Side-chain changes in a nanobody designed against a Pontibacter korlensis protein

The target was a STAS/SEC14 domain-containing protein from Pontibacter korlensis.

Target sequence: MLPSETTLSYHLDLARRTIFSGWRSQTESEAYRGGMLQVADLISKNHIEYWLYNASKFTAPDLSDQAWTLEVLGPLLAETELKKIAVLVPEDVFLQAVAEGVRSKAENIFYGKIIMENFLDQQSAEDWLLSGS

Starting nanobody, numbered sequentially along the chain: QVQLQESGGGLVQAGGSLRLSCTYSGQTSGIIALGWFRQAPGKERETVATIEVADGSTQYADAVKGRFTISRDNAKDTVYLEMNSLKPEDTAVYYCASKSRVSPREYEYNWGQGTQVTVSS

Predicted starting complex, target first:
Amino acid sequence: MLPSETTLSYHLDLARRTIFSGWRSQTESEAYRGGMLQVADLISKNHIEYWLYNASKFTAPDLSDQAWTLEVLGPLLAETELKKIAVLVPEDVFLQAVAEGVRSKAENIFYGKIIMENFLDQQSAEDWLLSGS
Amino acid sequence: QVQLQESGGGLVQAGGSLRLSCTYSGQTSGIIALGWFRQAPGKERETVATIEVADGSTQYADAVKGRFTISRDNAKDTVYLEMNSLKPEDTAVYYCASKSRVSPREYEYNWGQGTQVTVSS
């Protein structure tokens, strides 16, 4: 089965140095990792400082993808100009627990360079992310 | 539907221990995750600990790591929270919750009534 190269959805607001990203459809491991690497590349090339990641309709990445995110994606992001990540999480309290675990472990990778916060609604995430930009 | 009943809450002095139990019943074959959540007065409900049924993997809030342990006894349809080195900040109503797959893309979430844990200084 061919991976879907177009499952990533994103929008750039270059005036605010912000990227918004999410998924057009349910995403398998290969497409997840490819999409996240594309976002990291966009962040680096466009000098993005703020990232709103809409994971509200995403089923949690498996343990292998969680490890990949922390061990591969995290260090790549730490080399960019990124300052804040707002994550829009699902209303599923169990998926929220997974997301909090990832956020907590990311502190060991970012060393205060990038601040990551989880949110249940779009407006709160945007207000936090952009009010100080 | 899954029915959840918590027990084991109470008053304990700081530094003490408690074990909470949550017995689940009903349509339990679909349960894929179980967890403990808590709500202190004036605060939002927060995760304490969760366990995945398939592989036994666990997640803990930072505030409880090393002090609390979630476990499951499949034979007794019970999930436990062992709470050690309790602090006044752990005072809250503790809720048991389940996540069940009811169809390929549909999930059901069930909550217990809660049990009060009070830690005195």

All structures and outcomes here came from computational prediction, and none was measured in an experiment.

Round 1 combined L34W, G35A and A97V, which were predicted to impair binding severely. The binder's Ala97 in CDR3 had rested against target Phe94, while Leu34 and Gly35 in CDR1 only grazed it. The variant could not be placed reliably on the target. Every change added bulk, so crowding was a plausible cause.

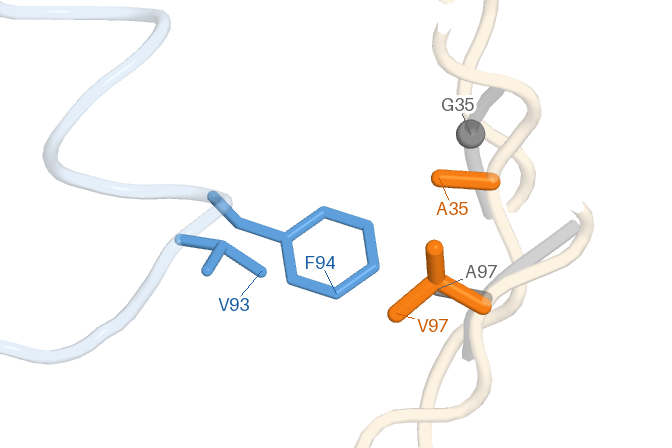
A97V and G35A near target Val93 and Phe94, with old side chains in gray, new ones in orange and target residues in blue. The close-ups each come from a single predicted structure, whose polar contacts are dashed; some don't hold up in repeat predictions, and the text doesn't count them.

In round 2, A33W, Q59T and A97L made binding far less likely, by the model. The binder's Ala33 and Ala97 had both met target Phe94, and its Gln59 in CDR2 lay at the edge of target Gln66 and Gly101. No dependable complex emerged, and the starting design remained the current lead.

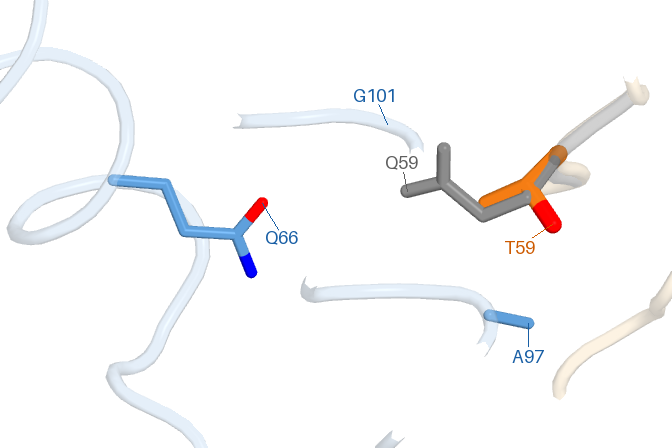
Q59T near target Gln66, Ala97 and Gly101, with the variant laid onto the earlier pose.

Round 3 introduced D55I, S98D and Y109M, leaving predicted binding about the same. In a shifted pose, the binder's Ile55 reached target Gly101 and Lys105, and Asp98 stayed peripheral. Met109 kept Tyr109's contact with target Phe94 but lost its hydrogen bond to target Asp92. Gains and losses elsewhere may also have cancelled, and the changes were not kept.

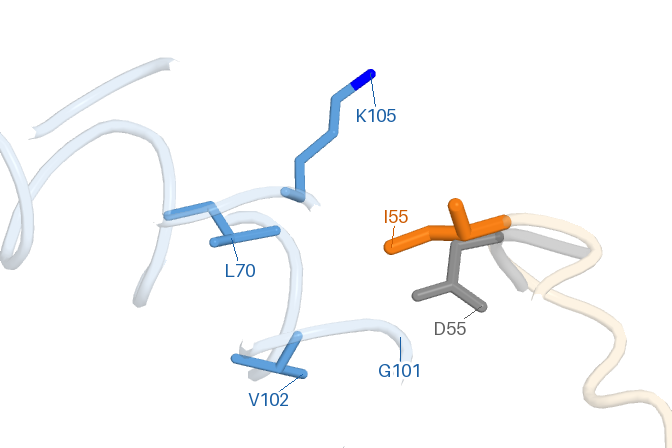
D55I near target Leu70, Gly101, Val102 and Lys105, with the old binder laid onto the new pose.

The round 4 changes, A97N and S98Y, were predicted to impair binding. The binder's Asn97 still met target Phe94, and Tyr98 hardly reached it, like the serine before. The contacts did not explain the loss, although a polar amide may have been a poor partner for that aromatic ring.

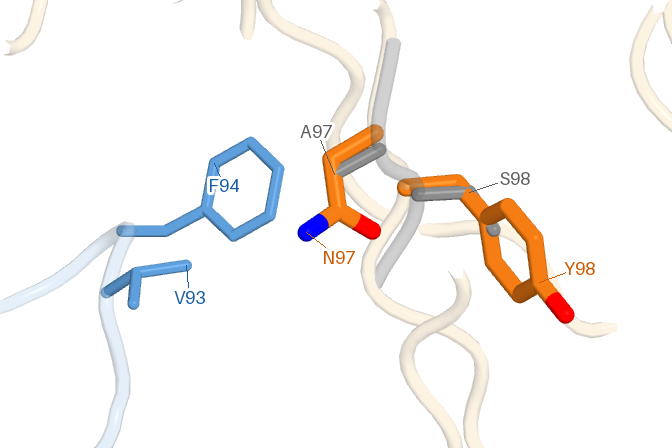
A97N and S98Y beside target Val93 and Phe94.

Round 5 tested A33F alone, with no appreciable effect on predicted binding. The binder's Ala33 had touched only target Phe94, whereas the phenylalanine also reached Pro61 and Val98. The ring fitted this nonpolar patch, but the wider contact brought no clear gain, and the starting design stayed in place.

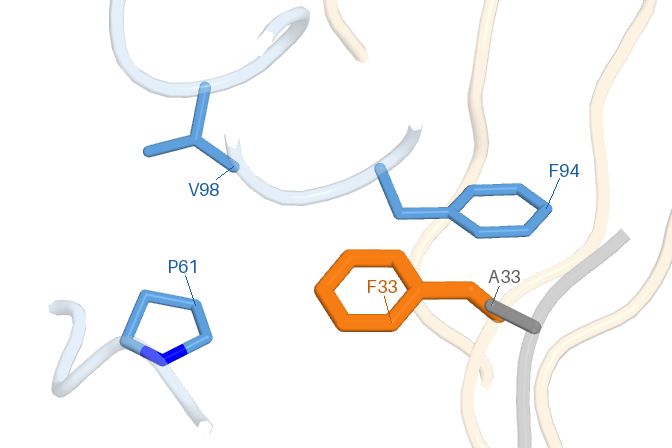
A33F among target Pro61, Phe94 and Val98.

In round 6, A33F returned with R105K and Y109I, and the variant was more likely to bind, by the model. The binder's Phe33 made the same contacts as in round 5, and neither residue at binder position 105 engaged the target steadily. Ile109 gave up the tyrosine's hydrogen bond but still lay against target Asp92 and Phe94. The binder's Glu52 also reached target Leu63, and its Lys99 gained a hydrogen bond to the backbone of target Thr59. Since A33F alone had been neutral, the gain presumably required at least one of the other changes. This variant became the current lead.

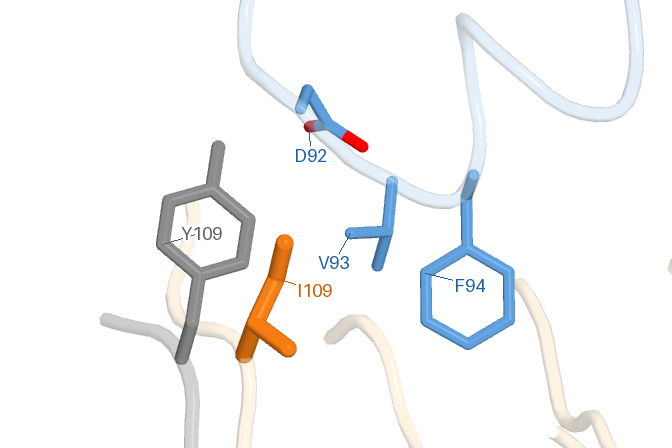
Y109I beside target Asp92, Val93 and Phe94.

Round 7 added S57F and K99I, which were predicted to improve binding. The binder's Ser57 had only brushed target Leu63, while Phe57 settled against target Lys105 in a shifted pose. Ile99 lost the lysine's salt bridge to target Asp92 and hydrogen bond to Thr59, lying instead against Pro61 and Phe94. The binder's Ile32 and Phe33 reached target Leu63, its Glu52 paired with target Lys105, and its Asp62 moved away from the like charge of target Glu100. Better nonpolar coverage and charge matching may have outweighed the lost bonds. Both changes entered the current lead.

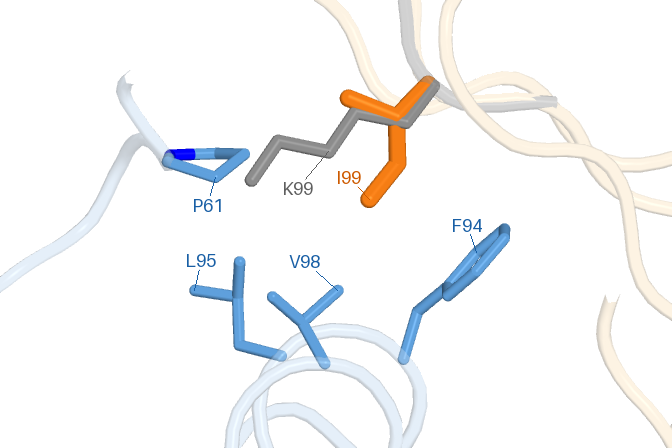
K99I near target Pro61, Phe94, Leu95 and Val98, with the old binder laid onto the new pose.

S98G, in round 8, left the modelled likelihood of binding essentially unchanged. Serine and glycine at this binder position both made only marginal contact with target Phe94, suggesting that the hydroxyl contributed little. Ser98 was retained.

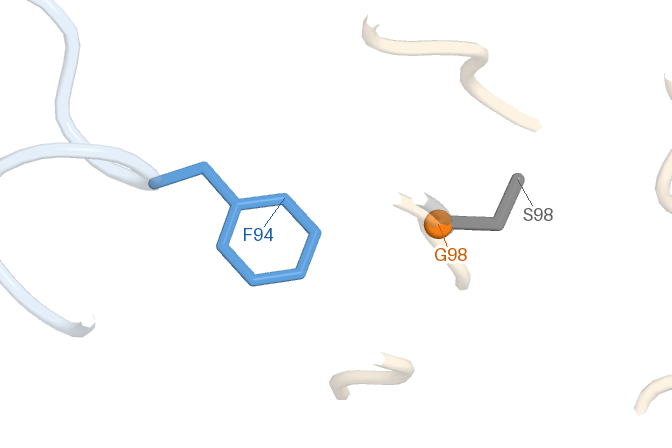
S98G near target Phe94.

Round 9 combined I99L, K105T and Y107F, also without a clear change in predicted binding. The binder's Leu99 kept target Phe94 and exchanged Pro61 for Leu95. Thr105 lost the lysine's salt bridge to target Glu28. Phe107, lacking the tyrosine's hydrogen bond to the backbone of target Pro61, lay against Gln26, Thr59 and Ala60. Those polar bonds appeared dispensable in this combination, which was not adopted.

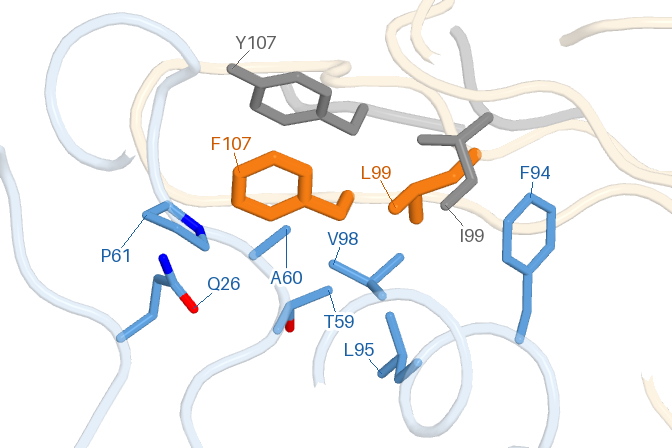
I99L and Y107F near target Gln26, Thr59, Ala60, Pro61, Phe94, Leu95 and Val98.

In round 10, the single change I109V was predicted to impair binding sharply. The binder's Ile109 had spanned target Phe94 and Leu95, but valine, one carbon smaller, reached only Phe94. The binder's Gln59 also lost its packing against target Gly101. Position 109 evidently needed enough reach, and the current lead kept isoleucine.

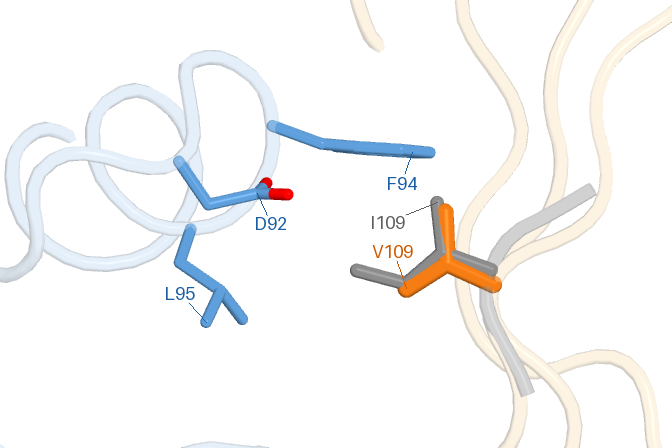
I109V beside target Asp92, Phe94 and Leu95.

With D55F, S98K and I109T in round 11, the nanobody was much less likely to bind, by the model. No reliable pose was found. The changes removed the binder's Asp55, by then paired with target Lys105, and put a charge at position 98, near target Phe94. Thr109 was as short as valine and more polar, so it may have shared that weakness, though its effect was not isolated.

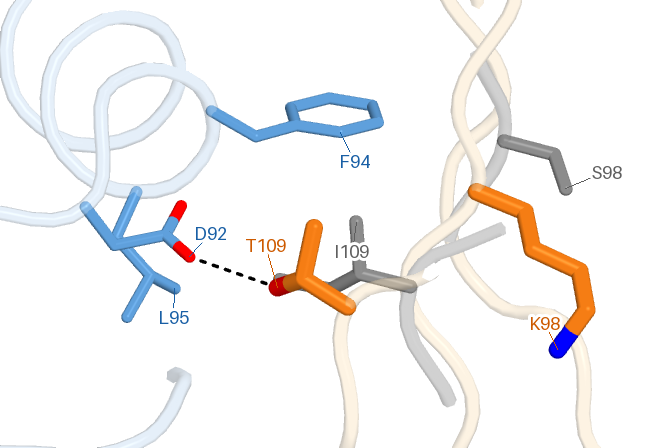
I109T and S98K near target Asp92, Phe94 and Leu95.

Round 12 made the single change Y107S, which was predicted to improve binding greatly. The binder's Tyr107 had covered target Ala60 and Pro61 and hydrogen-bonded to the Pro61 backbone, whereas serine touched only Ala60. With the ring gone, the binder's Ile32 reached target Pro61 and its Arg101 reached target Asp62. The binder's Lys105 gained contact with target Thr27 but lost its salt bridge to Glu28. The smaller side chain probably let neighboring residues settle against this target loop. The variant became the current lead.

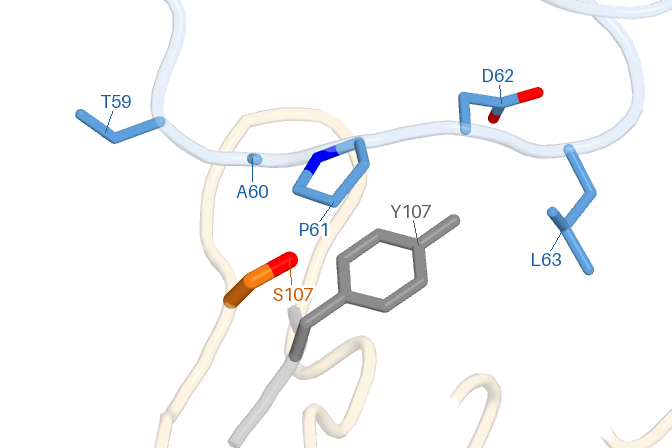
Y107S beside the target stretch from Thr59 to Leu63.

In round 13, A54N, F57L and I109F were predicted to impair binding heavily. In the current lead, the binder's Ala54 skirted target Leu63, Phe57 rested on target Lys105, and Ile109 met target Asp92 and Leu95. The variant gave no trustworthy pose, so the cause remained unclear, and the changes were dropped.

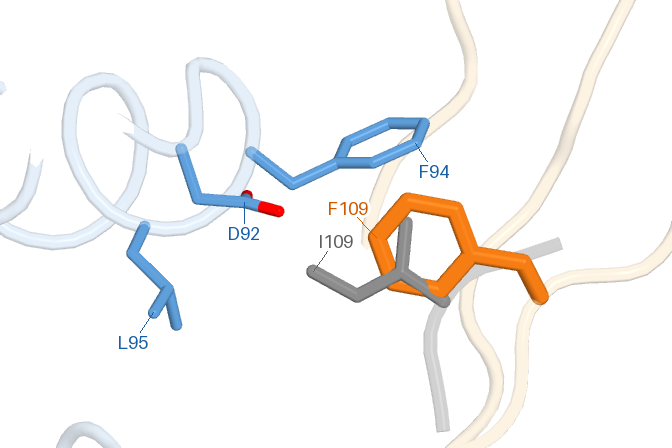
I109F near target Asp92, Phe94 and Leu95.

Round 14 brought P104T, E106M and S107R, making binding far less likely, by the model. The binder's Thr104 largely lost the proline's contact with target Glu28, and Met106 found no steady partner. Arg107 met target Thr59 and hydrogen-bonded to the Ala60 backbone, but the binder's Ile32 lost target Pro61. Renewed bulk at 107 may have undone the earlier fit, although losing proline could also have loosened CDR3. The current lead stood.

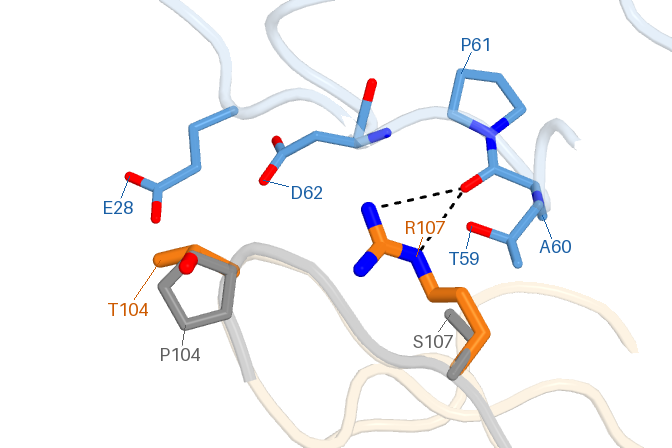
S107R and P104T near target Glu28 and Thr59 to Asp62.

Round 15 tested I99W, R101Y and I109R, which were predicted to impair binding severely. They replaced the binder's Ile99 against target Phe94, its Arg101 in a salt bridge with target Asp62, and its Ile109 against target Asp92 and Leu95. The complex could not be modelled with confidence. Added bulk, the lost ion pair or a charge beside Leu95 could each have contributed.

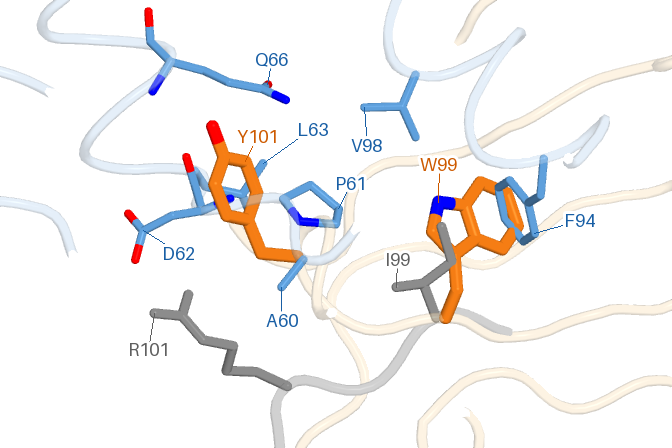
R101Y and I99W near target Ala60 to Leu63, Gln66, Phe94 and Val98, with the variant laid onto the earlier pose.

The best design was that of round 12, carrying A33F, S57F, K99I, R105K, Y107S and Y109I. By the model, it was far more likely to bind than the starting nanobody, and its interface was predicted with confidence.

Final sequence: QVQLQESGGGLVQAGGSLRLSCTYSGQTSGIIFLGWFRQAPGKERETVATIEVADGFTQYADAVKGRFTISRDNAKDTVYLEMNSLKPEDTAVYYCASISRVSPKESEINWGQGTQVTVSS

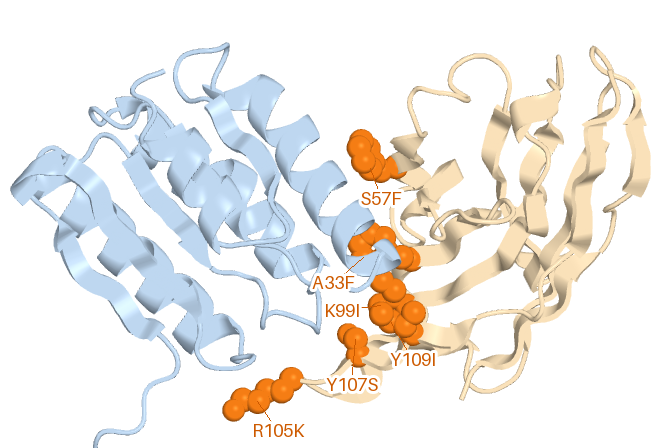
The final complex, with the target in pale blue, the binder in pale orange and side chains that differ from the start as orange spheres.

Overall, the predictions favored close, mostly nonpolar packing around target Phe94, supplied by the binder's Phe33, Phe37, Thr50, Ala97 and Ile99. The binder's Phe37 and Trp111 covered target Val93, and its Ile32 and Phe33 covered target Pro61 and Leu63. At the edges, the favored design paired binder Glu52 with target Lys105, which also supported binder Phe57, and binder Arg101 with target Asp62. The clearest preferences, each shown by a single change, were for a small serine over tyrosine at binder position 107 and for the longer isoleucine over valine at 109.

The predictions argued against shortening residue 109 or restoring bulk at 107. They also discouraged enlarging binder Ala97 or placing tryptophan at 33 or 99, although those changes were tested only in combination. Polar bonds to target Asp92 and Glu28 could be given up, and a closer overall fit appeared to matter more than keeping them.